A nanobody against an LRR protein from Stephania

The target is an R13L1/DRL21-like LRR repeat region domain-containing protein from Stephania, possibly just one domain of it.

Target sequence: MLKSLEIEHFTNLTELPEWIGNLASLEELEIWRCENLTHLPSKEHMQRLIFLKQLCIEDCPRLEERCRRDGPEWPKISHIHI

Starting nanobody, numbered sequentially along the chain: QVQLVESGGGLAKPGGSLRLSCVATGTISRIVIMGWYRQAPGKDRELVAEIILREVIKYADSVKGRFTISRDDAKNAVYLQMSDLKSEDTAVYYCNIAVSEKYRLSDDNPTYWGQGTRVTVSS

Structure prediction before any mutation:
Amino acid sequence: MLKSLEIEHFTNLTELPEWIGNLASLEELEIWRCENLTHLPSKEHMQRLIFLKQLCIEDCPRLEERCRRDGPEWPKISHIHI
Amino acid sequence: QVQLVESGGGLAKPGGSLRLSCVATGTISRIVIMGWYRQAPGKDRELVAEIILREVIKYADSVKGRFTISRDDAKNAVYLQMSDLKSEDTAVYYCNIAVSEKYRLSDDNPTYWGQGTRVTVSS
Repeated sequence: MLKSLEIEHFTNLTELPEWIGNLASLEELEIWRCENLTHLPSKEHMQRLIFLKQLCIEDCPRLEERCRRDGPEWPKISHIHI
Repeated sequence: QVQLVESGGGLAKPGGSLRLSCVATGTISRIVIMGWYRQAPGKDRELVAEIILREVIKYADSVKGRFTISRDDAKNAVYLQMSDLKSEDTAVYYCNIAVSEKYRLSDDNPTYWGQGTRVTVSS
């Protein structure tokens, strides 16, 4: 079962696929250099990641903005201890 | 250097079955994606089935319920069990893998393709 995943350097990707929520053992997710990425998986799929304890988003300016506490993606990740 | 060797193609009748095999050899780092594509005459290559990060399986809609992808990690092999074959399944089938030094998905993962194995479905 996969515990750590890095998603890096997808120049044209705008949304993370929902199947990420099927990686039930995932503890760390790093998202790096995905400049056009704006959407995480749905709240339902993010909630399936019950062991996720580290979510790092870096060099993803659009997703970083949307994941601020007042942003539209925040409800999907507010349950994760960041 | 990675080489992919496909086998198991051939002639089948409608409703029949074939099992495709692909074995990767050479200096192989971690395989993060492995799968099967196909290309019919005059058409673009299309995804048939793939396994992502050893855990997520995706199928083309046209083959769901009829084809099963599986893997053997000890052999670095991927298989495609094809059942209830139809004439539209006629194509050259290609094995594909993407590799990485760790569990990382990226536009720039090194990828490798086999030379293809022909499947023909006709009465």

Every structure here is computer-generated, and every effect on binding is predicted from those structures rather than measured.

Trial 1. We begin with K102G, in the binder's CDR3, where Lys102 forms a salt bridge with the target's Glu6. The predicted outcome is a gain in binding. Gly102 makes no steady contact with the target, so the contacts don't explain the gain; perhaps glycine lets the loop settle more comfortably. This variant becomes the parent sequence, the one we build on and compare against.

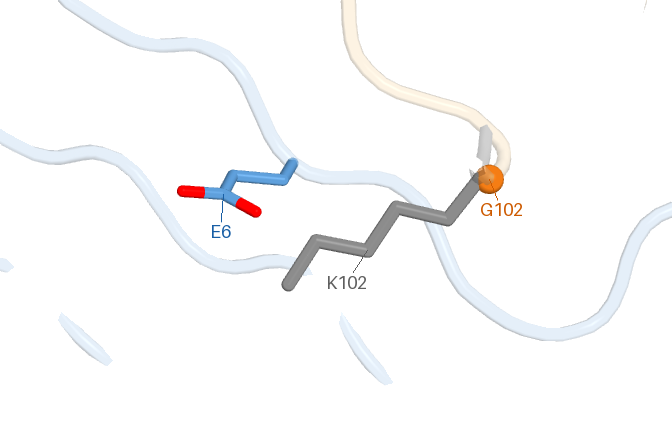
K102G beside target Glu6, with the old side chain in gray, the new one in orange and the target's residues in blue. Only one of the repeated predictions is pictured each time, with dashes for its possible hydrogen bonds; a bond that most other predictions lack is treated as absent in the text.

Trial 2. Next comes L53W/D107Y. Leu53, in CDR2, rests against the target's Leu2, Leu5 and Trp19. Asp107, in CDR3, touches target His9 and Phe10 and hydrogen-bonds to both the backbone and side chain of Thr11. We'd expect binding to be far weaker than the parent sequence's. The variant finds no reliable position on the target. Either large ring could be crowding the interface, and we can't tell which.

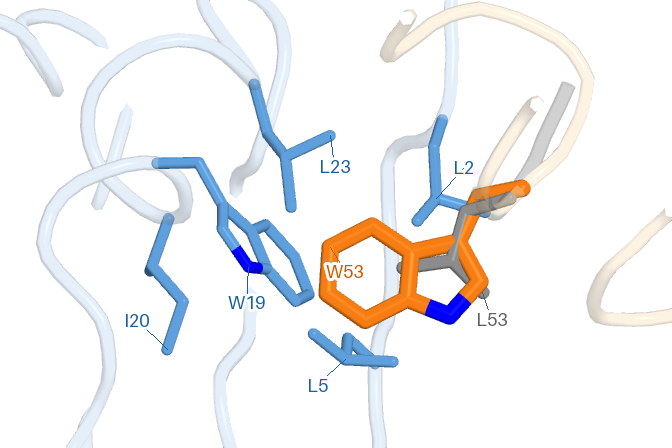
L53W laid onto the parent sequence's pose, with target Leu2, Leu5, Trp19, Ile20 and Leu23.

Trial 3. In K58Q/S106A, we change Lys58 in CDR2, which only grazes target Trp19, and Ser106 in CDR3, which hydrogen-bonds to the backbone of target Glu8. The pair is predicted to be neutral for binding, and we don't carry it forward. Gln58 still grazes Trp19, and Ala106 leans on Glu8 without the hydrogen bond. The binder's Asp107 trades its bond to the Thr11 backbone for one to His9. The serine's hydroxyl seems dispensable here.

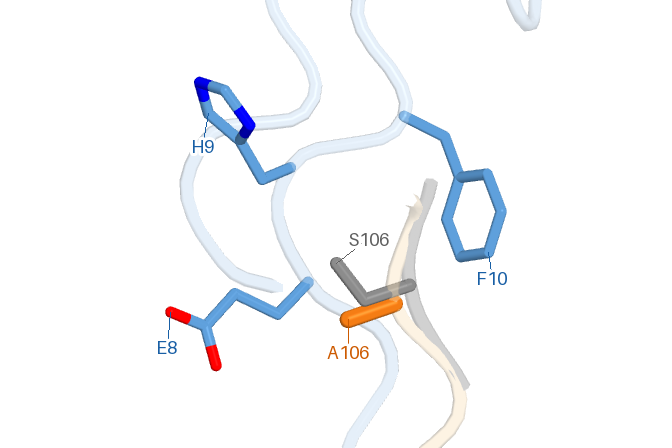
S106A with target Glu8, His9 and Phe10.

Trial 4. L53K/S106K puts lysines in place of Leu53, on the target's Leu2, Leu5 and Trp19, and Ser106, bonded to the target's Glu8 backbone. The modelled complex is likely far looser than with the parent sequence, and has no dependable arrangement. Burying a charge among hydrophobic side chains is usually costly, which makes Lys53 a suspect, though the long Lys106 may also fit badly.

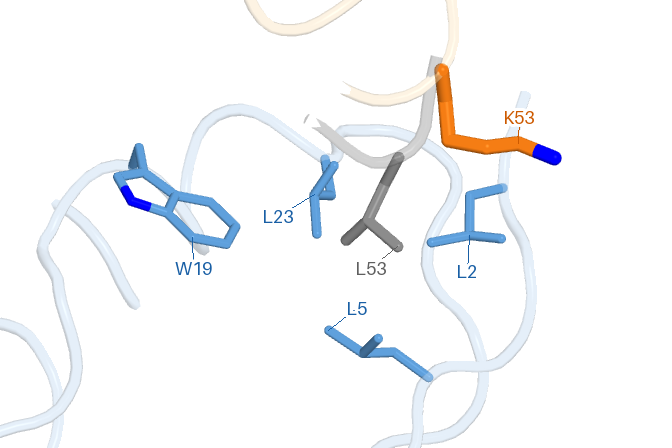
L53K laid onto the parent sequence's pose, with target Leu2, Leu5, Trp19 and Leu23.

Trial 5. Now take Y103W/S106N, both in CDR3. Tyr103 lies against target Leu2 and pairs its backbone with that of Glu6, while Ser106 bonds to the Glu8 backbone. The prediction is no gain, no loss, so the parent sequence stays. Trp103 keeps both of the tyrosine's interactions, and Asn106 touches Glu8 without the hydrogen bond. Either aromatic ring apparently serves to cover Leu2.

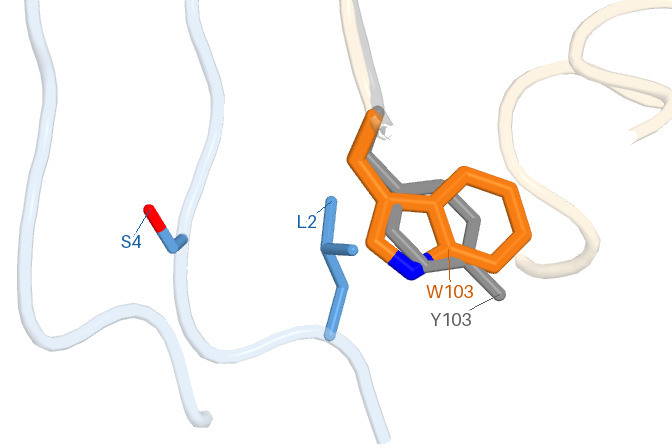
Y103W with target Leu2 and Ser4.

Trial 6. E55K/R104K involves both loops. Glu55, in CDR2, touches target Met1 and Leu23 and hydrogen-bonds to the backbone of Leu2. Arg104, in CDR3, lies against target Glu6 and forms a salt bridge with Glu8. The computed outcome is a large loss of binding, with no trustworthy placement on the target. Lysine can't accept a hydrogen bond as glutamate does, and it lacks arginine's broad, flat charged group. Either change could matter.

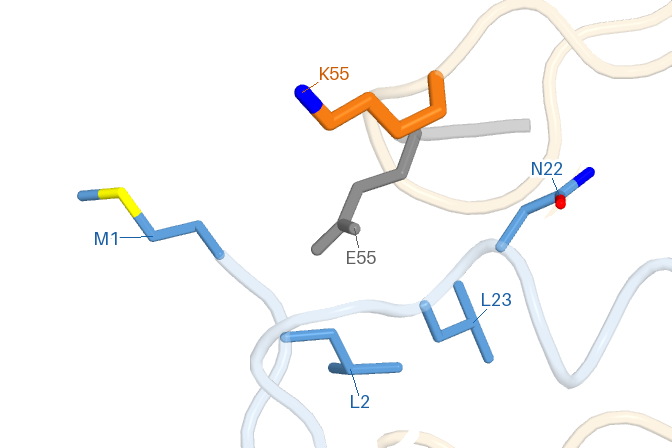
E55K laid onto the parent sequence's pose, with target Met1, Leu2, Asn22 and Leu23.

Trial 7. In M34T/K58N, Met34 of CDR1 has no steady contact with the target, and Lys58 just brushes target Trp19. We'd expect binding on par with the parent sequence's, which we retain. Thr34 and Asn58 do as little at the interface as the residues they replace, which probably explains the result.

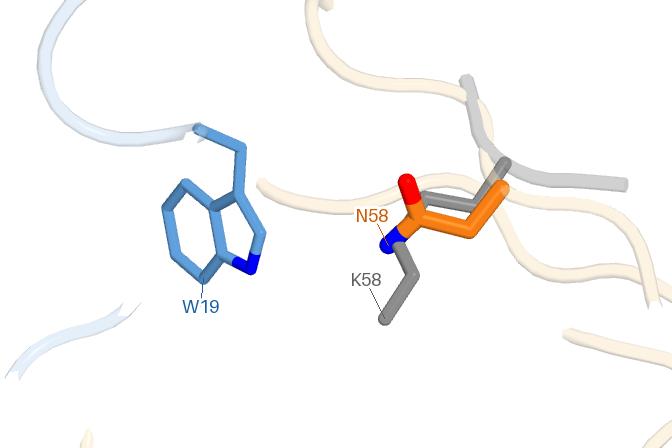
K58N with target Trp19.

Trial 8. Here is a single mutation, S106T, which adds a methyl group to the serine bonded to the target's Glu8 backbone. It is predicted to be unfavorable for binding, and we set it aside. Thr106 touches Glu8 but makes no hydrogen bond. The alanine and asparagine variants lost that bond without evident harm, so the likelier problem is threonine's branch right beside the backbone.

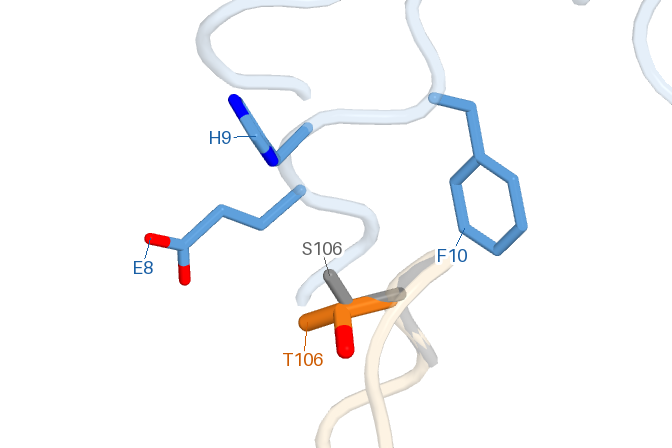
S106T with target Glu8, His9 and Phe10.

Trial 9. I52V/D107L shortens Ile52, a CDR2 residue on target Trp19, and replaces Asp107, which touches target His9 and Phe10 and bonds to Thr11. The predicted complex is likely looser than with the parent sequence. Val52 still reaches Trp19. Leu107 keeps His9 and Phe10 but loses the bonds to Thr11. Elsewhere in the binder, Ser106 now leans on Glu8 and Asp108 bonds to His9. Those gains apparently don't offset the lost bonds, the smaller valine, or both.

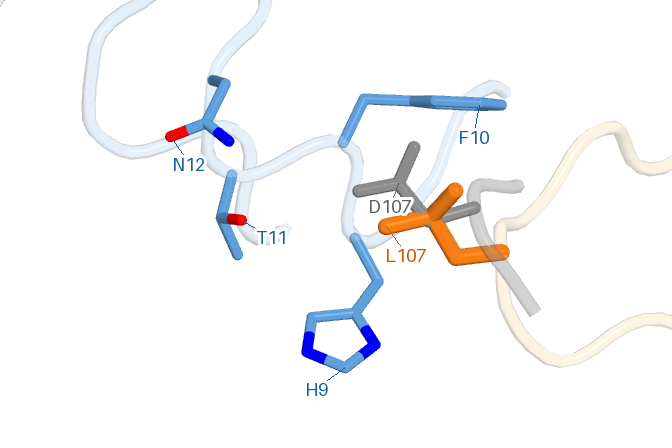
D107L with target His9, Phe10, Thr11 and Asn12.

Trial 10. With L53M/D107F, we return to Leu53, on the target's Leu2, Leu5 and Trp19, and Asp107, on its His9, Phe10 and Thr11. This variant is one to drop: it is predicted to bind far worse. No convincing bound arrangement emerges. Methionine is hydrophobic but shaped differently from leucine, and phenylalanine has no side-chain group to bond with Thr11. We can't separate their effects.

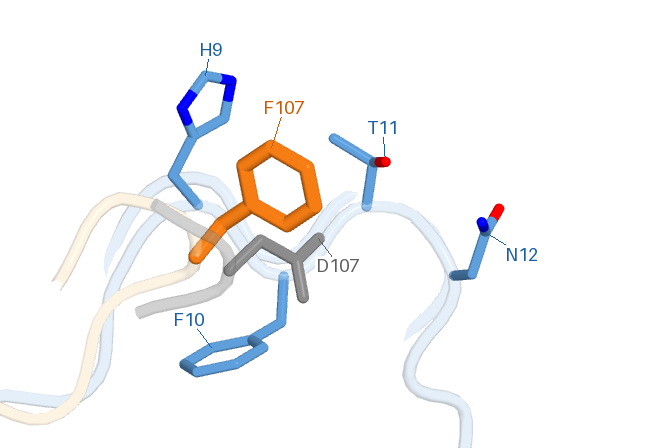
D107F with target His9, Phe10, Thr11 and Asn12.

Trial 11. K58R/D107E preserves both charges. Lys58 scarcely reaches target Trp19, and Asp107 touches target His9 and Phe10 while bonding to Thr11. The predicted outcome is a gain in binding, and this becomes the parent sequence. Arg58 now rests on Trp19, and Glu107 keeps the aspartate's interactions while also packing against Thr11. The binder's Ser106 gains contact with Glu8, and Asp108 bonds to His9. Arginine suits an aromatic surface and glutamate has extra reach, so either or both may help.

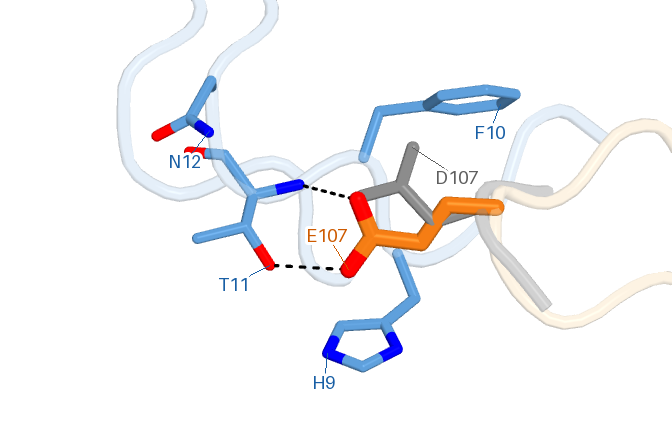
D107E with target His9, Phe10, Thr11 and Asn12.

Trial 12. We see S106T again, in the new parent sequence, where Ser106 both touches target Glu8 and bonds to its backbone. We'd expect weaker binding than the parent sequence's, so serine stays. This time Thr106 keeps the hydrogen bond, though it no longer packs against Glu8. Threonine thus fares worse with or without the bond, which again points to its branched shape.

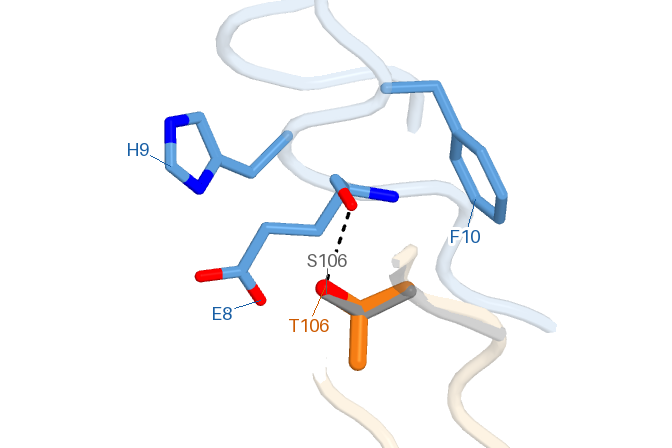
S106T in the updated parent sequence, with target Glu8, His9 and Phe10.

Trial 13. In V56I/A98N, Val56 of CDR2 sits on target Trp19, while Ala98 of CDR3 has no steady contact with the target. The pair is predicted to be favorable for binding, and it gives us a new parent sequence. Ile56 keeps Trp19 and also reaches Asn22 and Leu23, while Asn98 still has no regular partner on the target. Wider coverage by isoleucine is a plausible reason, though we can't exclude an indirect effect of Asn98.

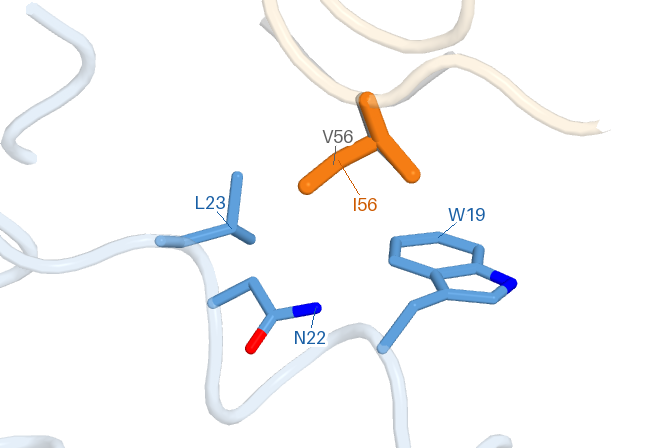
V56I with target Trp19, Asn22 and Leu23.

Trial 14. E55I/R104Y removes two charges. Glu55 bonds to the target's Leu2 backbone and touches Leu23; Arg104 lies across target Glu6 and Glu8, forming a salt bridge with the latter. The modelled complex is likely far looser than with the parent sequence. Ile55 and Tyr104 keep the packing, but the hydrogen bond and salt bridge are gone. The binder also loses Ile56's contact with Asn22, Leu105's with Leu5, and Glu107's backbone bond to His9. The two polar anchors may help seat both loops.

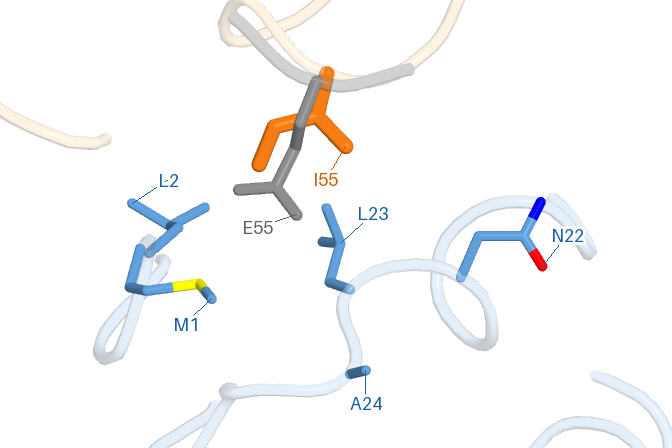
E55I with target Met1, Leu2, Asn22, Leu23 and Ala24.

Trial 15. E55M changes only the glutamate that bonds to the target's Leu2 backbone and touches Leu23. This one is a drop, predicted to bind worse. Met55 keeps Leu23 but loses the hydrogen bond, and the binder's Ile56 and Arg58 slip off Asn22 and Trp19, respectively. Position 55 seems to need a good hydrogen-bond acceptor, which would fit the lysine and isoleucine variants too.

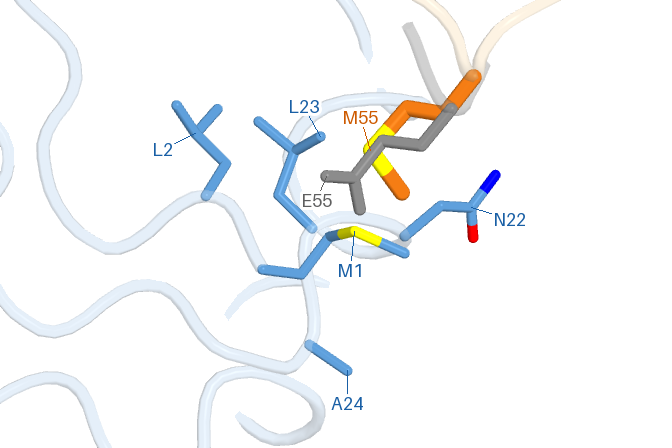
E55M with target Met1, Leu2, Asn22, Leu23 and Ala24.

Trial 16. E107G/D108F alters neighbors in CDR3. Glu107 touches target His9, Phe10 and Thr11, pairs its backbone with His9 and hydrogen-bonds to Thr11; Asp108 bonds to His9. The computed outcome is a loss of binding, so we keep the parent sequence. Gly107 makes only a backbone bond to Glu8, and Phe108 rests on His9 without bonding. The binder's Tyr103 and Ser106 also lose their bonds to the Glu6 and Glu8 backbones, suggesting that the disturbance spreads along the loop.

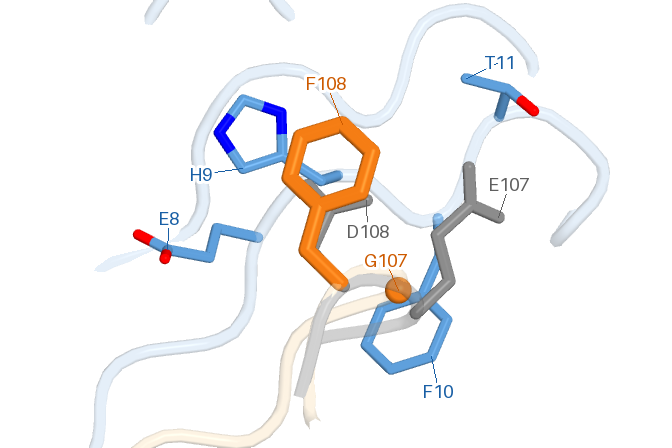
E107G/D108F with target Glu8, His9, Phe10 and Thr11.

Trial 17. I56V/E107P changes Ile56, which covers target Trp19, Asn22 and Leu23, and Glu107, which touches Phe10 and bonds to His9 and Thr11. We'd expect weaker binding than the parent sequence's. Val56 reaches only Trp19. Pro107 touches His9 and Phe10 but, lacking both a backbone NH and a polar side chain, makes none of the glutamate's bonds. The binder's Asp108 also ends up near the like-charged Glu8. Both mutations may contribute.

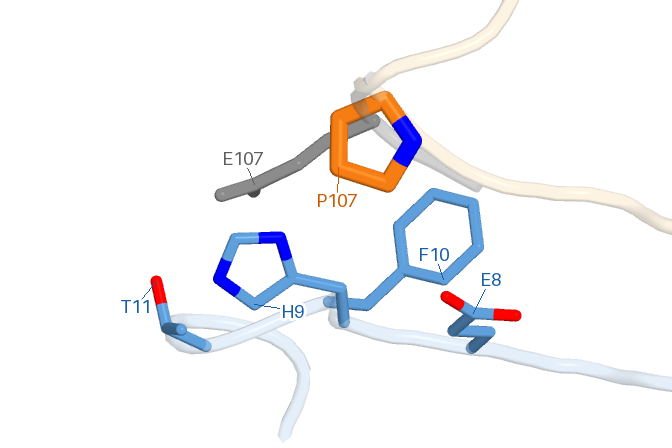
E107P with target Glu8, His9, Phe10 and Thr11.

The best design overall is the one from trial 13, carrying V56I/K58R/A98N/K102G/D107E. It is predicted to bind far better than the starting nanobody, and its interface is modelled with confidence.

Final sequence: QVQLVESGGGLAKPGGSLRLSCVATGTISRIVIMGWYRQAPGKDRELVAEIILREIIRYADSVKGRFTISRDDAKNAVYLQMSDLKSEDTAVYYCNINVSEGYRLSEDNPTYWGQGTRVTVSS

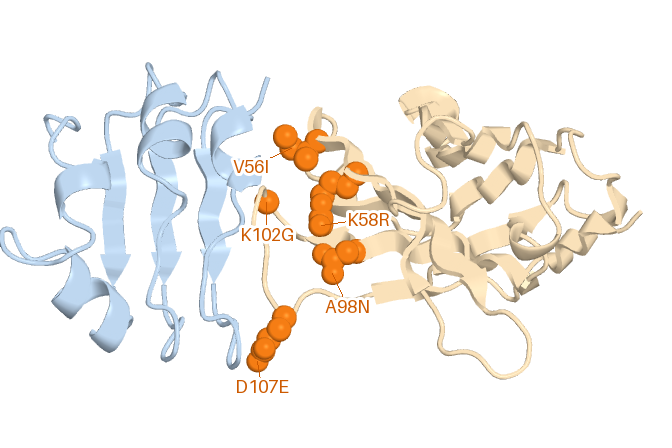
The final complex, with the target in pale blue, the binder in pale orange and the side chains that differ from the start as orange spheres.

So what does this target want? The predictions favor a CDR2 that covers the largely hydrophobic patch around the target's helical Trp19. That means aliphatic side chains at Ile52, Leu53 and Ile56, with Arg58 also resting on the tryptophan. Beside them, Glu55 supplies an acceptor for the target's Leu2 backbone.

In CDR3, they favor a stretch that runs along the target's strand, with Tyr103 and Leu105 pairing their backbones with Glu6 and Glu8. Position 103 takes an aromatic ring over Leu2, and the hydrophobic Leu105, never mutated here, touches Leu5, Phe10 and Trp19. Arg104 offers a positive charge to Glu8, while Glu107 and Asp108 provide hydrogen bonds to Thr11 and His9. Position 106 suits a small residue such as serine, and 102 does better as glycine than lysine, despite the lost salt bridge.

The predictions argue most directly against threonine at 106 and methionine at 55, each tested alone. They also discourage replacing Leu53 or Arg104, or giving up the acidic side chain at 107, although those changes always came paired with another mutation.